# Fitting a minibinder to a DUF2267 domain

How does a small protein grip a surface that is part hydrophobic and part charged? This site, on a DUF2267 domain-containing protein from Streptomycetaceae, offers a helix bearing tryptophan, glycine, alanine and arginine, bordered by acidic residues. A binder has to cover the nonpolar parts without stranding the charges. None of these binders has been made or assayed, and all structures and outcomes are computed.

Target sequence: MRYEEMTGLVQARAQLPDRQSAERAVRATLETLAERIPDGLADHMAAQLPHEAAEPLRRVAASHEGSPEERAYRRDHGERFDLTGFAGRIAWRTEHTEEEALREAAAFFEVLDSAVDPELMEKLYGVLPNDIRELLPESRAEQSAPPE

Starting binder: LLDFRRLSRSQRSFFFFLMRHFREFLREQAARGDSGGEADEEAERFLRRLLKFLERFYERQARR

Computed backbone of the complex, before any changes:
Amino acid sequence: MRYEEMTGLVQARAQLPDRQSAERAVRATLETLAERIPDGLADHMAAQLPHEAAEPLRRVAASHEGSPEERAYRRDHGERFDLTGFAGRIAWRTEHTEEEALREAAAFFEVLDSAVDPELMEKLYGVLPNDIRELLPESRAEQSAPPE
Amino acid sequence: LLDFRRLSRSQRSFFFFLMRHFREFLREQAARGDSGGEADEEAERFLRRLLKFLERFYERQARR
Repeated sequence: MRYEEMTGLVQARAQLPDRQSAERAVRATLETLAERIPDGLADHMAAQLPHEAAEPLRRVAASHEGSPEERAYRRDHGERFDLTGFAGRIAWRTEHTEEEALREAAAFFEVLDSAVDPELMEKLYGVLPNDIRELLPESRAEQSAPPE
Repeated sequence: LLDFRRLSRSQRSFFFFLMRHFREFLREQAARGDSGGEADEEAERFLRRLLKFLERFYERQARR
């Protein structure tokens, strides 16, 4: 998927007023996601995305701070924060409300699901906490799982 | 009011995130080289944005 296609789909899904707002939402969500997930997963995701989307993922992974133990923890687990922190970080980066940030993140994950391998999306689901998982398309499929 | 000890864990985590962004902003200004007046204006705009966001964040938490 090309970057312009990705931003266009996010613009439509999140009902954003222009392409520039969609680009900010895409980059903000990727930067925030890169802070929350292990570096190996961020690198895997970057390899399947256009250069403009891969760059924020790689930049965050390269810039961990702290003691060797703290850096190793972030590399292997990401920074620990909940959905409130996730939405707040996107809202700061986009200058949108937290409510708008959640809508933009959900739109991004819908587009991401069509842009990367299903195996990558499964790994992403597995590392995210329950409240952030609610933003992922796969949570909708599981919500409708038959009662058998 | 900046009583850090009264902030929740979520509020502290977000505050540290914002401070990290402020440090990165300052590093970017230093890397561009020193243009004095323009750098001061950009720093003032960034700080105003940061304070406005913090005020909004605290107002939302205070409603609880």

The binder presents two helices. From the first, F14, F17, L18 and H21 cover target G88, R89, W92 and R93, while R20 and R23 pair with target glutamates. From the second, F46, R49, L50 and F53 gather around target W92, and R60 reaches target E98. This is our initial working design, and all edits are to the binder.

## H to E at position 21, F to A at position 53

Introducing these edits lowers the predicted affinity. Binder H21 lies against target W92 and R93, and F53 against A91 and W92. The variant cannot be placed reliably, so its contacts are unknown. Alanine probably leaves a gap where the phenyl ring sat, though the pair cannot be separated here.

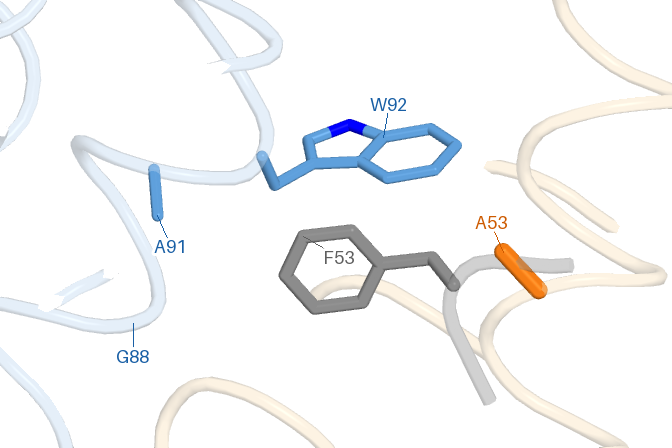
F to A at position 53 near target G88, A91 and W92, overlaid on the earlier pose, with the old side chain gray, the new one orange and target residues blue. The close-ups each come from a single predicted structure, whose polar contacts are dashed; the text counts only contacts that most of the models share.

## R to L at position 9, F to Y at position 14, F to L at position 17

These three edits give a binder predicted to be weaker, with an uncertain pose. Binder R9 has no stable contact to lose, but F14 covers target G88 and R89, and F17 spans R89, W92 and R93. Leucine may be a poor substitute for that broad, flat ring.

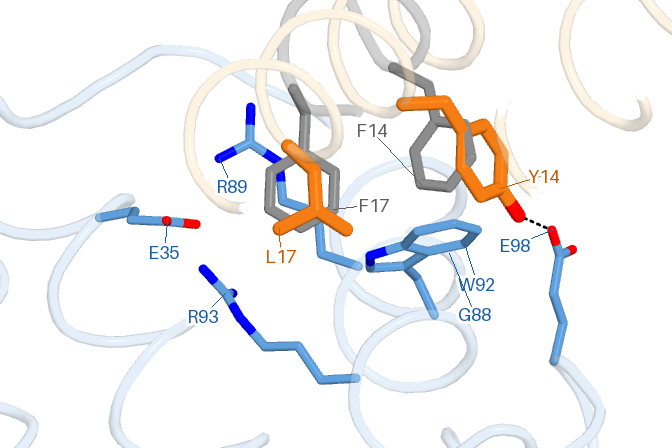
F to Y at position 14 and F to L at position 17, with target G88, R89, W92 and R93.

## F to M at position 17, R to W at position 23

Compared with the working design, this variant shows a predicted loss of affinity and no dependable pose. Methionine replaces the ring beside target R89, W92 and R93 with a flexible chain, and tryptophan cannot keep the binder's salt bridge to target E65. Either could be costly.

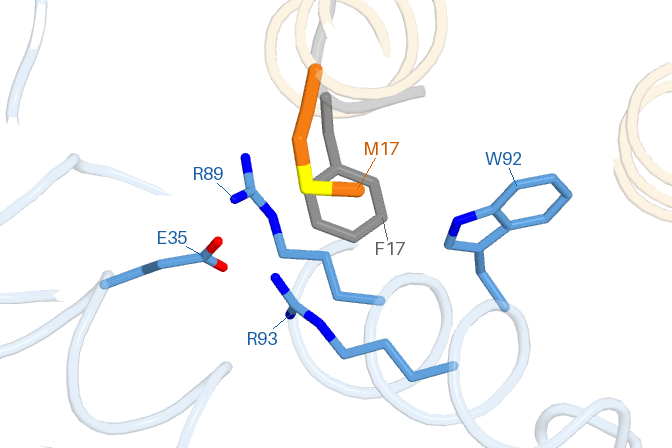
F to M at position 17, with target R89, W92 and R93.

## S to D at position 13, R to M at position 49, F to K at position 57

The computed effect of this trio is unfavorable, and the pose is unresolved. Binder S13 only grazes target R80, F81 and R89, as F57 does E98. Binder R49 does much more, lying along target W92 and E95, hydrogen bonding to the W92 backbone and pairing with E95. Methionine can make neither polar interaction, so it is my main suspect.

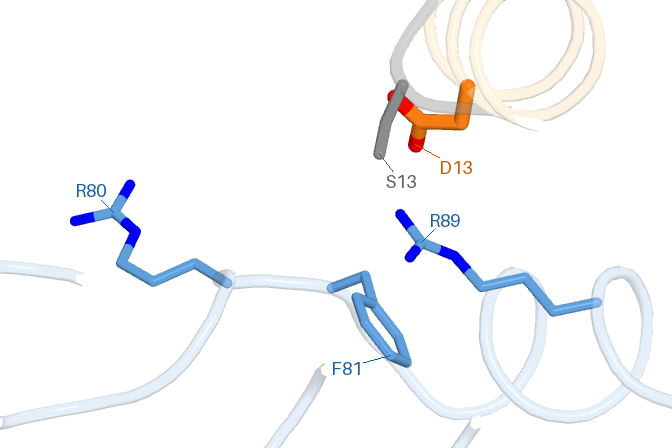
S to D at position 13 near target R80, F81 and R89, overlaid on the earlier pose.

## R to S at position 9, F to E at position 17

With these edits, predicted affinity falls and the binder has no clear placement. A glutamate near target R89 and R93 might look attractive, but it gives up the ring that covers them and W92. Since binder R9 holds no lasting contact, position 17 is the likelier cause.

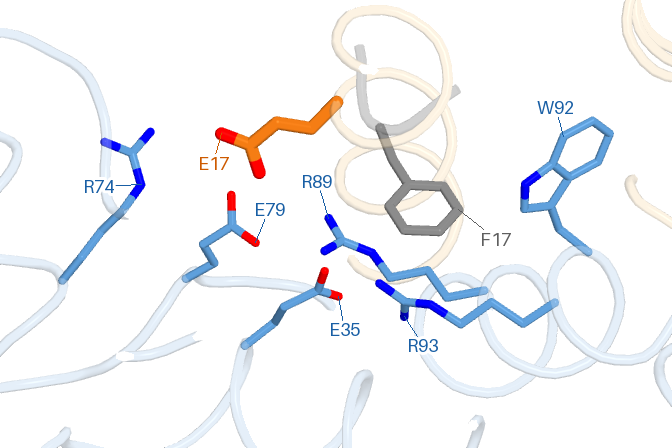
F to E at position 17 near target R89, W92 and R93, overlaid on the earlier pose.

## R to K at position 9, F to Y at position 17

Introducing this pair leaves predicted affinity about the same. Binder K9, like the arginine, stays off the target. Y17 still rests on target R89 and trades its packing on W92 and R93 for a hydrogen bond to R93, while binder S10 settles against target T84. Keeping an aromatic ring seems sufficient here. The working design stays unchanged.

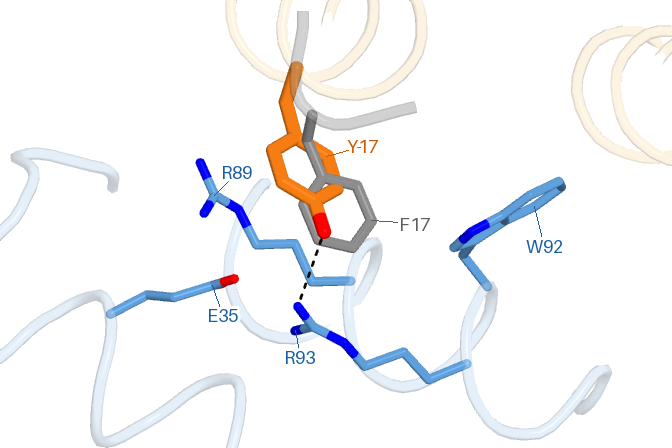
F to Y at position 17, with target R89, W92 and R93.

## F to V at position 14, F to A at position 17, L to F at position 18

This combination makes a poorer binder in the prediction, without a trustworthy pose. Both rings over the target stretch from G88 to R93 shrink to small side chains. A larger residue at binder position 18, beside target W92, presumably cannot make up for that, and may itself crowd the indole.

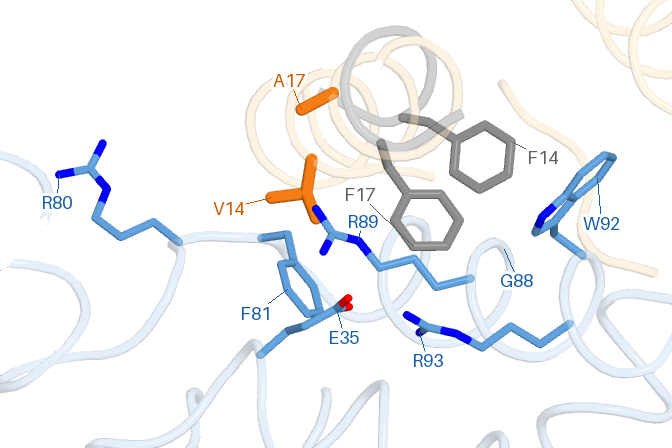
F to V at position 14 and F to A at position 17 near target G88, R89, W92 and R93, overlaid on the earlier pose.

## R to E at position 9, H to E at position 21

Against the working design, this variant shows a predicted gain in affinity. Binder E21 gives up the histidine's packing on target R93 but stays against W92 and hydrogen bonds to it, as suits a carboxylate beside an indole NH. E9 has no steady partner, and binder R60 loses its salt bridge to target E98.

Both edits also reduce positive charge facing an arginine-rich patch, so neither earns sole credit. Both are carried forward. With E21 tolerated here, the earlier loss points more toward alanine at position 53.

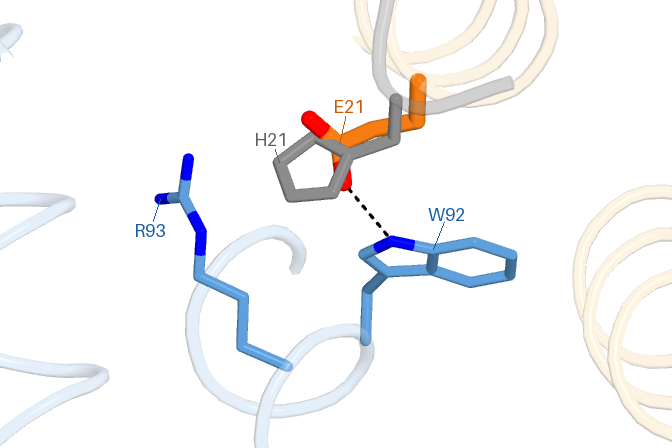
H to E at position 21, with target W92 and R93.

## F to R at position 14, R to E at position 20, R to E at position 49

The predicted effect is strongly unfavorable, and no convincing pose emerges. Binder R20 pairs with target E35 and E79, despite lying near R74 and R89, and R49 pairs with E95. Reversing both charges would set acid against acid, while R14 would put a cation beside target R89. All three could contribute.

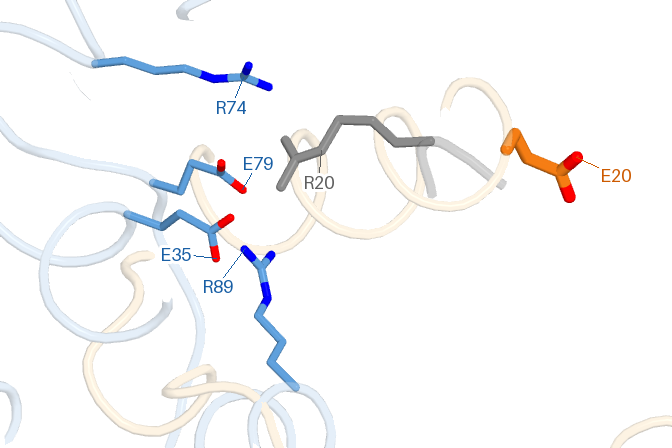
R to E at position 20 near target E35, R74, E79 and R89, overlaid on the earlier pose.

## F to L at position 17, F to H at position 53

These edits send predicted affinity down sharply and leave the pose in doubt. Both phenylalanines contact target W92, one from each binder helix. Leucine loses the flat face, and histidine brings a smaller, polar ring to target A91. I suspect the hydrophobic cover is compromised from both sides.

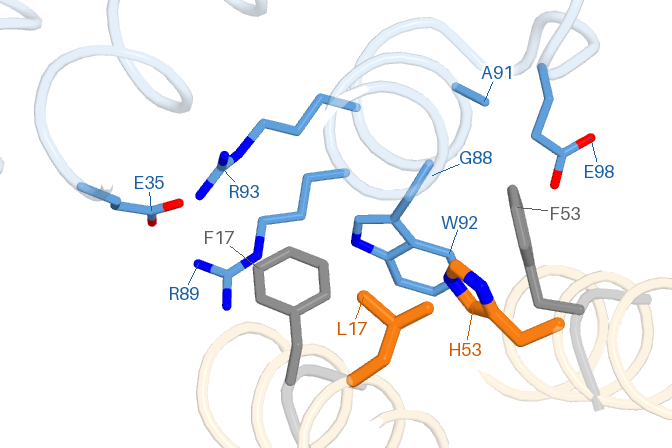
F to L at position 17 and F to H at position 53 near target R89, A91, W92 and R93, overlaid on the earlier pose.

## F to Y at position 17, E to D at position 21, R to Q at position 27

Introducing these edits roughly preserves predicted affinity. Binder Y17 again lies on target R89 and bonds to R93. The shorter D21 keeps the hydrogen bond to target W92 but loses the packing. Salt bridges from binder position 27 to target E65 and binder R56 to target E98 disappear, while binder F14 picks up target G85. Those bridges may be dispensable, or their loss offset. None of the edits is kept.

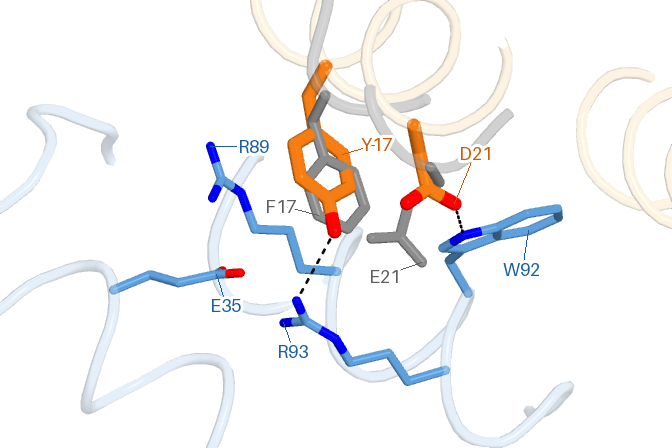
F to Y at position 17 and E to D at position 21, with target R89, W92 and R93.

## Q to E at position 11

This single edit yields a binder predicted to be stronger, and it joins the working design. Neither side chain holds on to the target, so contacts do not explain the gain. A negative charge near the start of the first helix could stabilize it or temper the binder's positive charge.

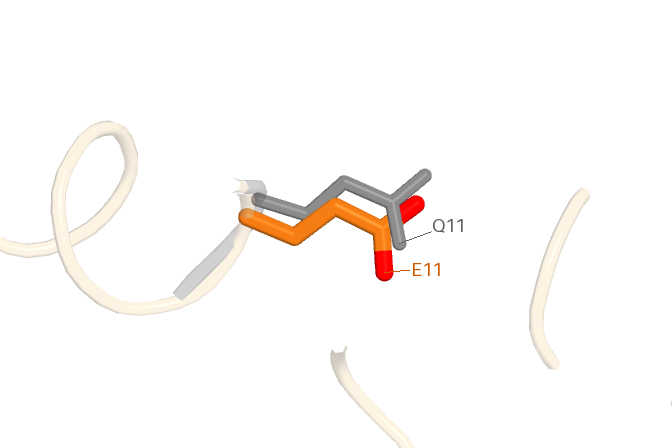
Q to E at position 11, with no target residue close enough to draw.

## S to T at position 8

Relative to the working design, predicted affinity is essentially unchanged. This binder loop residue has no steady target contact before or after, so the extra methyl group has little to act on. Serine stays.

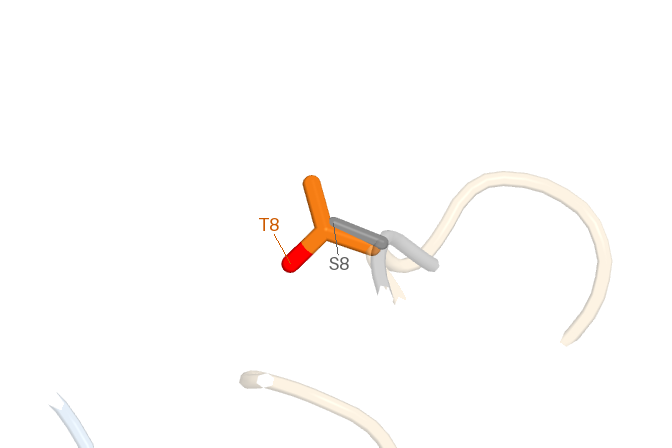
S to T at position 8, with no target residue close enough to draw.

## F to Y at position 14, M to G at position 19, R to A at position 63

The computed effect is highly unfavorable. Binder Y14 keeps target G88 but leaves R89. Binder R23 loses its bridge to target E65, while R60 comes to rest on target E98. Positions 19 and 63 are not steady contacts in either form, but glycine in mid-helix could loosen the structure that presents the interface.

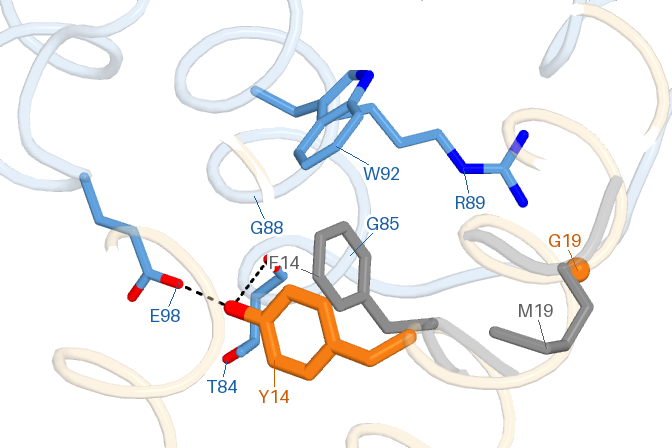
F to Y at position 14 and M to G at position 19, with target G88, R89 and W92.

## F to Y at position 14, M to G at position 19

With just these two edits, predicted affinity again falls steeply, so the loss does not require alanine at position 63. Binder Y14 now lies on target T84 and G88 and bonds to the T84 backbone, hardly an obvious defect. G19 remains off the target, and helix destabilization is still a plausible cause.

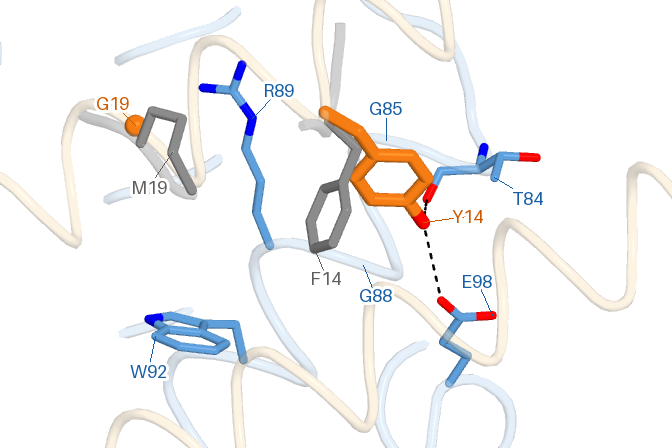
F to Y at position 14 and M to G at position 19, with target T84, G88 and R89.

## F to Q at position 14, R to K at position 27

Introducing this pair reduces predicted affinity. Binder K27 preserves the salt bridge to target E65, whereas Q14 leaves target G88 and R89 for G85. Glycine exposes a flat stretch of backbone that a ring covers well, so the lost ring is the likelier culprit.

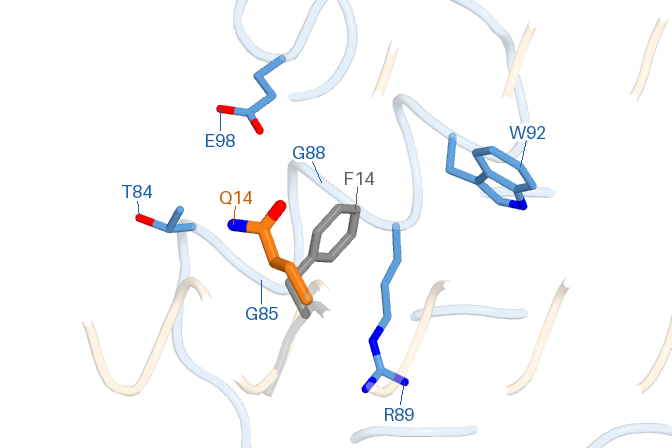
F to Q at position 14, with target G85, G88 and R89.

## F to Y at position 14, E to D at position 24, F to Y at position 46

Together these make a better binder by prediction, and all are carried forward. Binder Y14 sits on target G88 and bonds to its backbone. D24 no longer shows the close approach of E24 to the like-charged target E65, and Y46 keeps the contact with target W92. Binder F53 and F57 also gain packing on target E95 and T84, respectively, and R56 bonds to the target H96 backbone.

The credit cannot be divided. Still, tyrosine is evidently acceptable at position 14, which strengthens the case against glycine at 19.

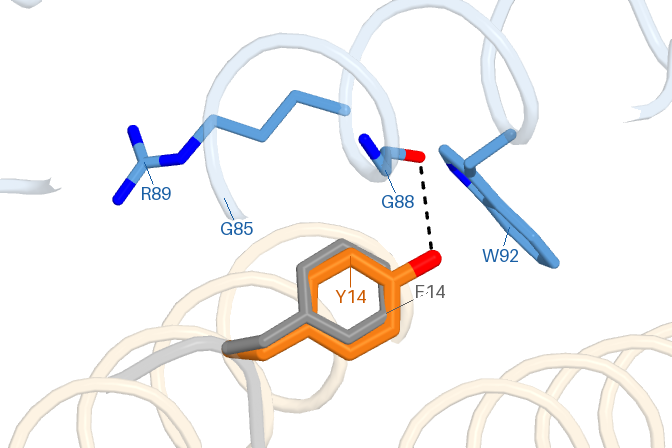
F to Y at position 14, with target G85, G88, R89 and W92.

## D to R at position 40, Q to V at position 61

Compared with the working design, this variant gains predicted affinity, and both edits are kept. Neither new residue steadily contacts the target, and V61 drops the glutamine's glancing contact with target T84. Elsewhere, binder S10 packs against target D82 and bonds to its backbone, and S13 bonds to target E79. The binder loses the Y14 bond to G88 and the bridges from R20 to E35 and R27 to E65. The effect looks indirect, and the contacts leave its cause unclear.

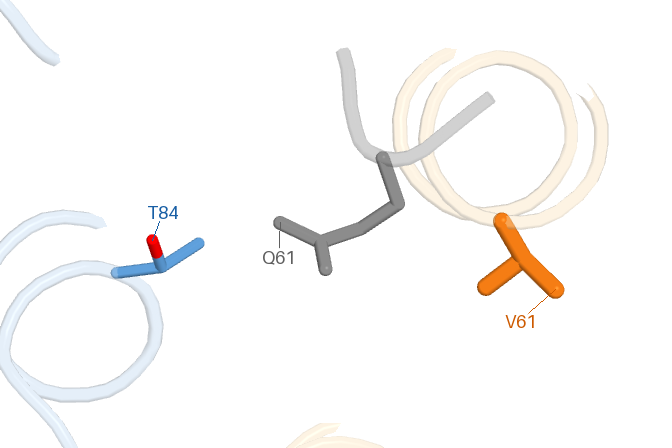
Q to V at position 61, with target T84.

## What this target wants from a binder

That variant is the best overall, predicted to bind far better than the start, with a confidently modelled interface. It carries E9, E11, Y14, E21, D24, R40, Y46 and V61.

Final binder: LLDFRRLSESERSYFFFLMREFRDFLREQAARGDSGGEAREEAERYLRRLLKFLERFYERVARR

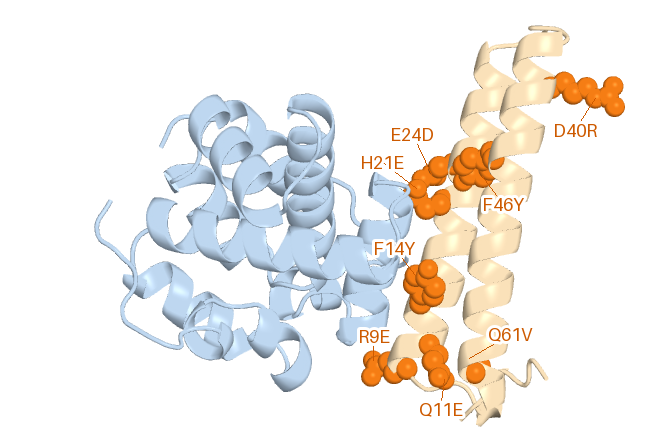
The final complex, with the target pale blue, the binder pale orange and side chains that differ from the start as orange spheres.

The predictions favor enclosing target W92 with binder F17, L18, Y46, L50 and F53, and covering target G88 and R89 with a ring at position 14. Phenylalanine or tyrosine suits positions 14, 17 and 46, while position 53 is best left as phenylalanine. At position 21, they favor an acid that hydrogen bonds to target W92.

Around this core, the favored design keeps binder arginines at 20, 23, 49 and 60 facing target E79, E65, E95 and E98, respectively. Binder S10 and S13 supply small hydrogen-bonding groups near target D82, E79 and R89, and E9 lies against target R80. Glutamate at position 11 helps without a direct contact.

The predictions argue against nonaromatic residues at 14 and 17, small or polar ones at 53, charge reversal at 20 and 49, and glycine within the first helix, although each of these warnings rests on variants carrying several edits.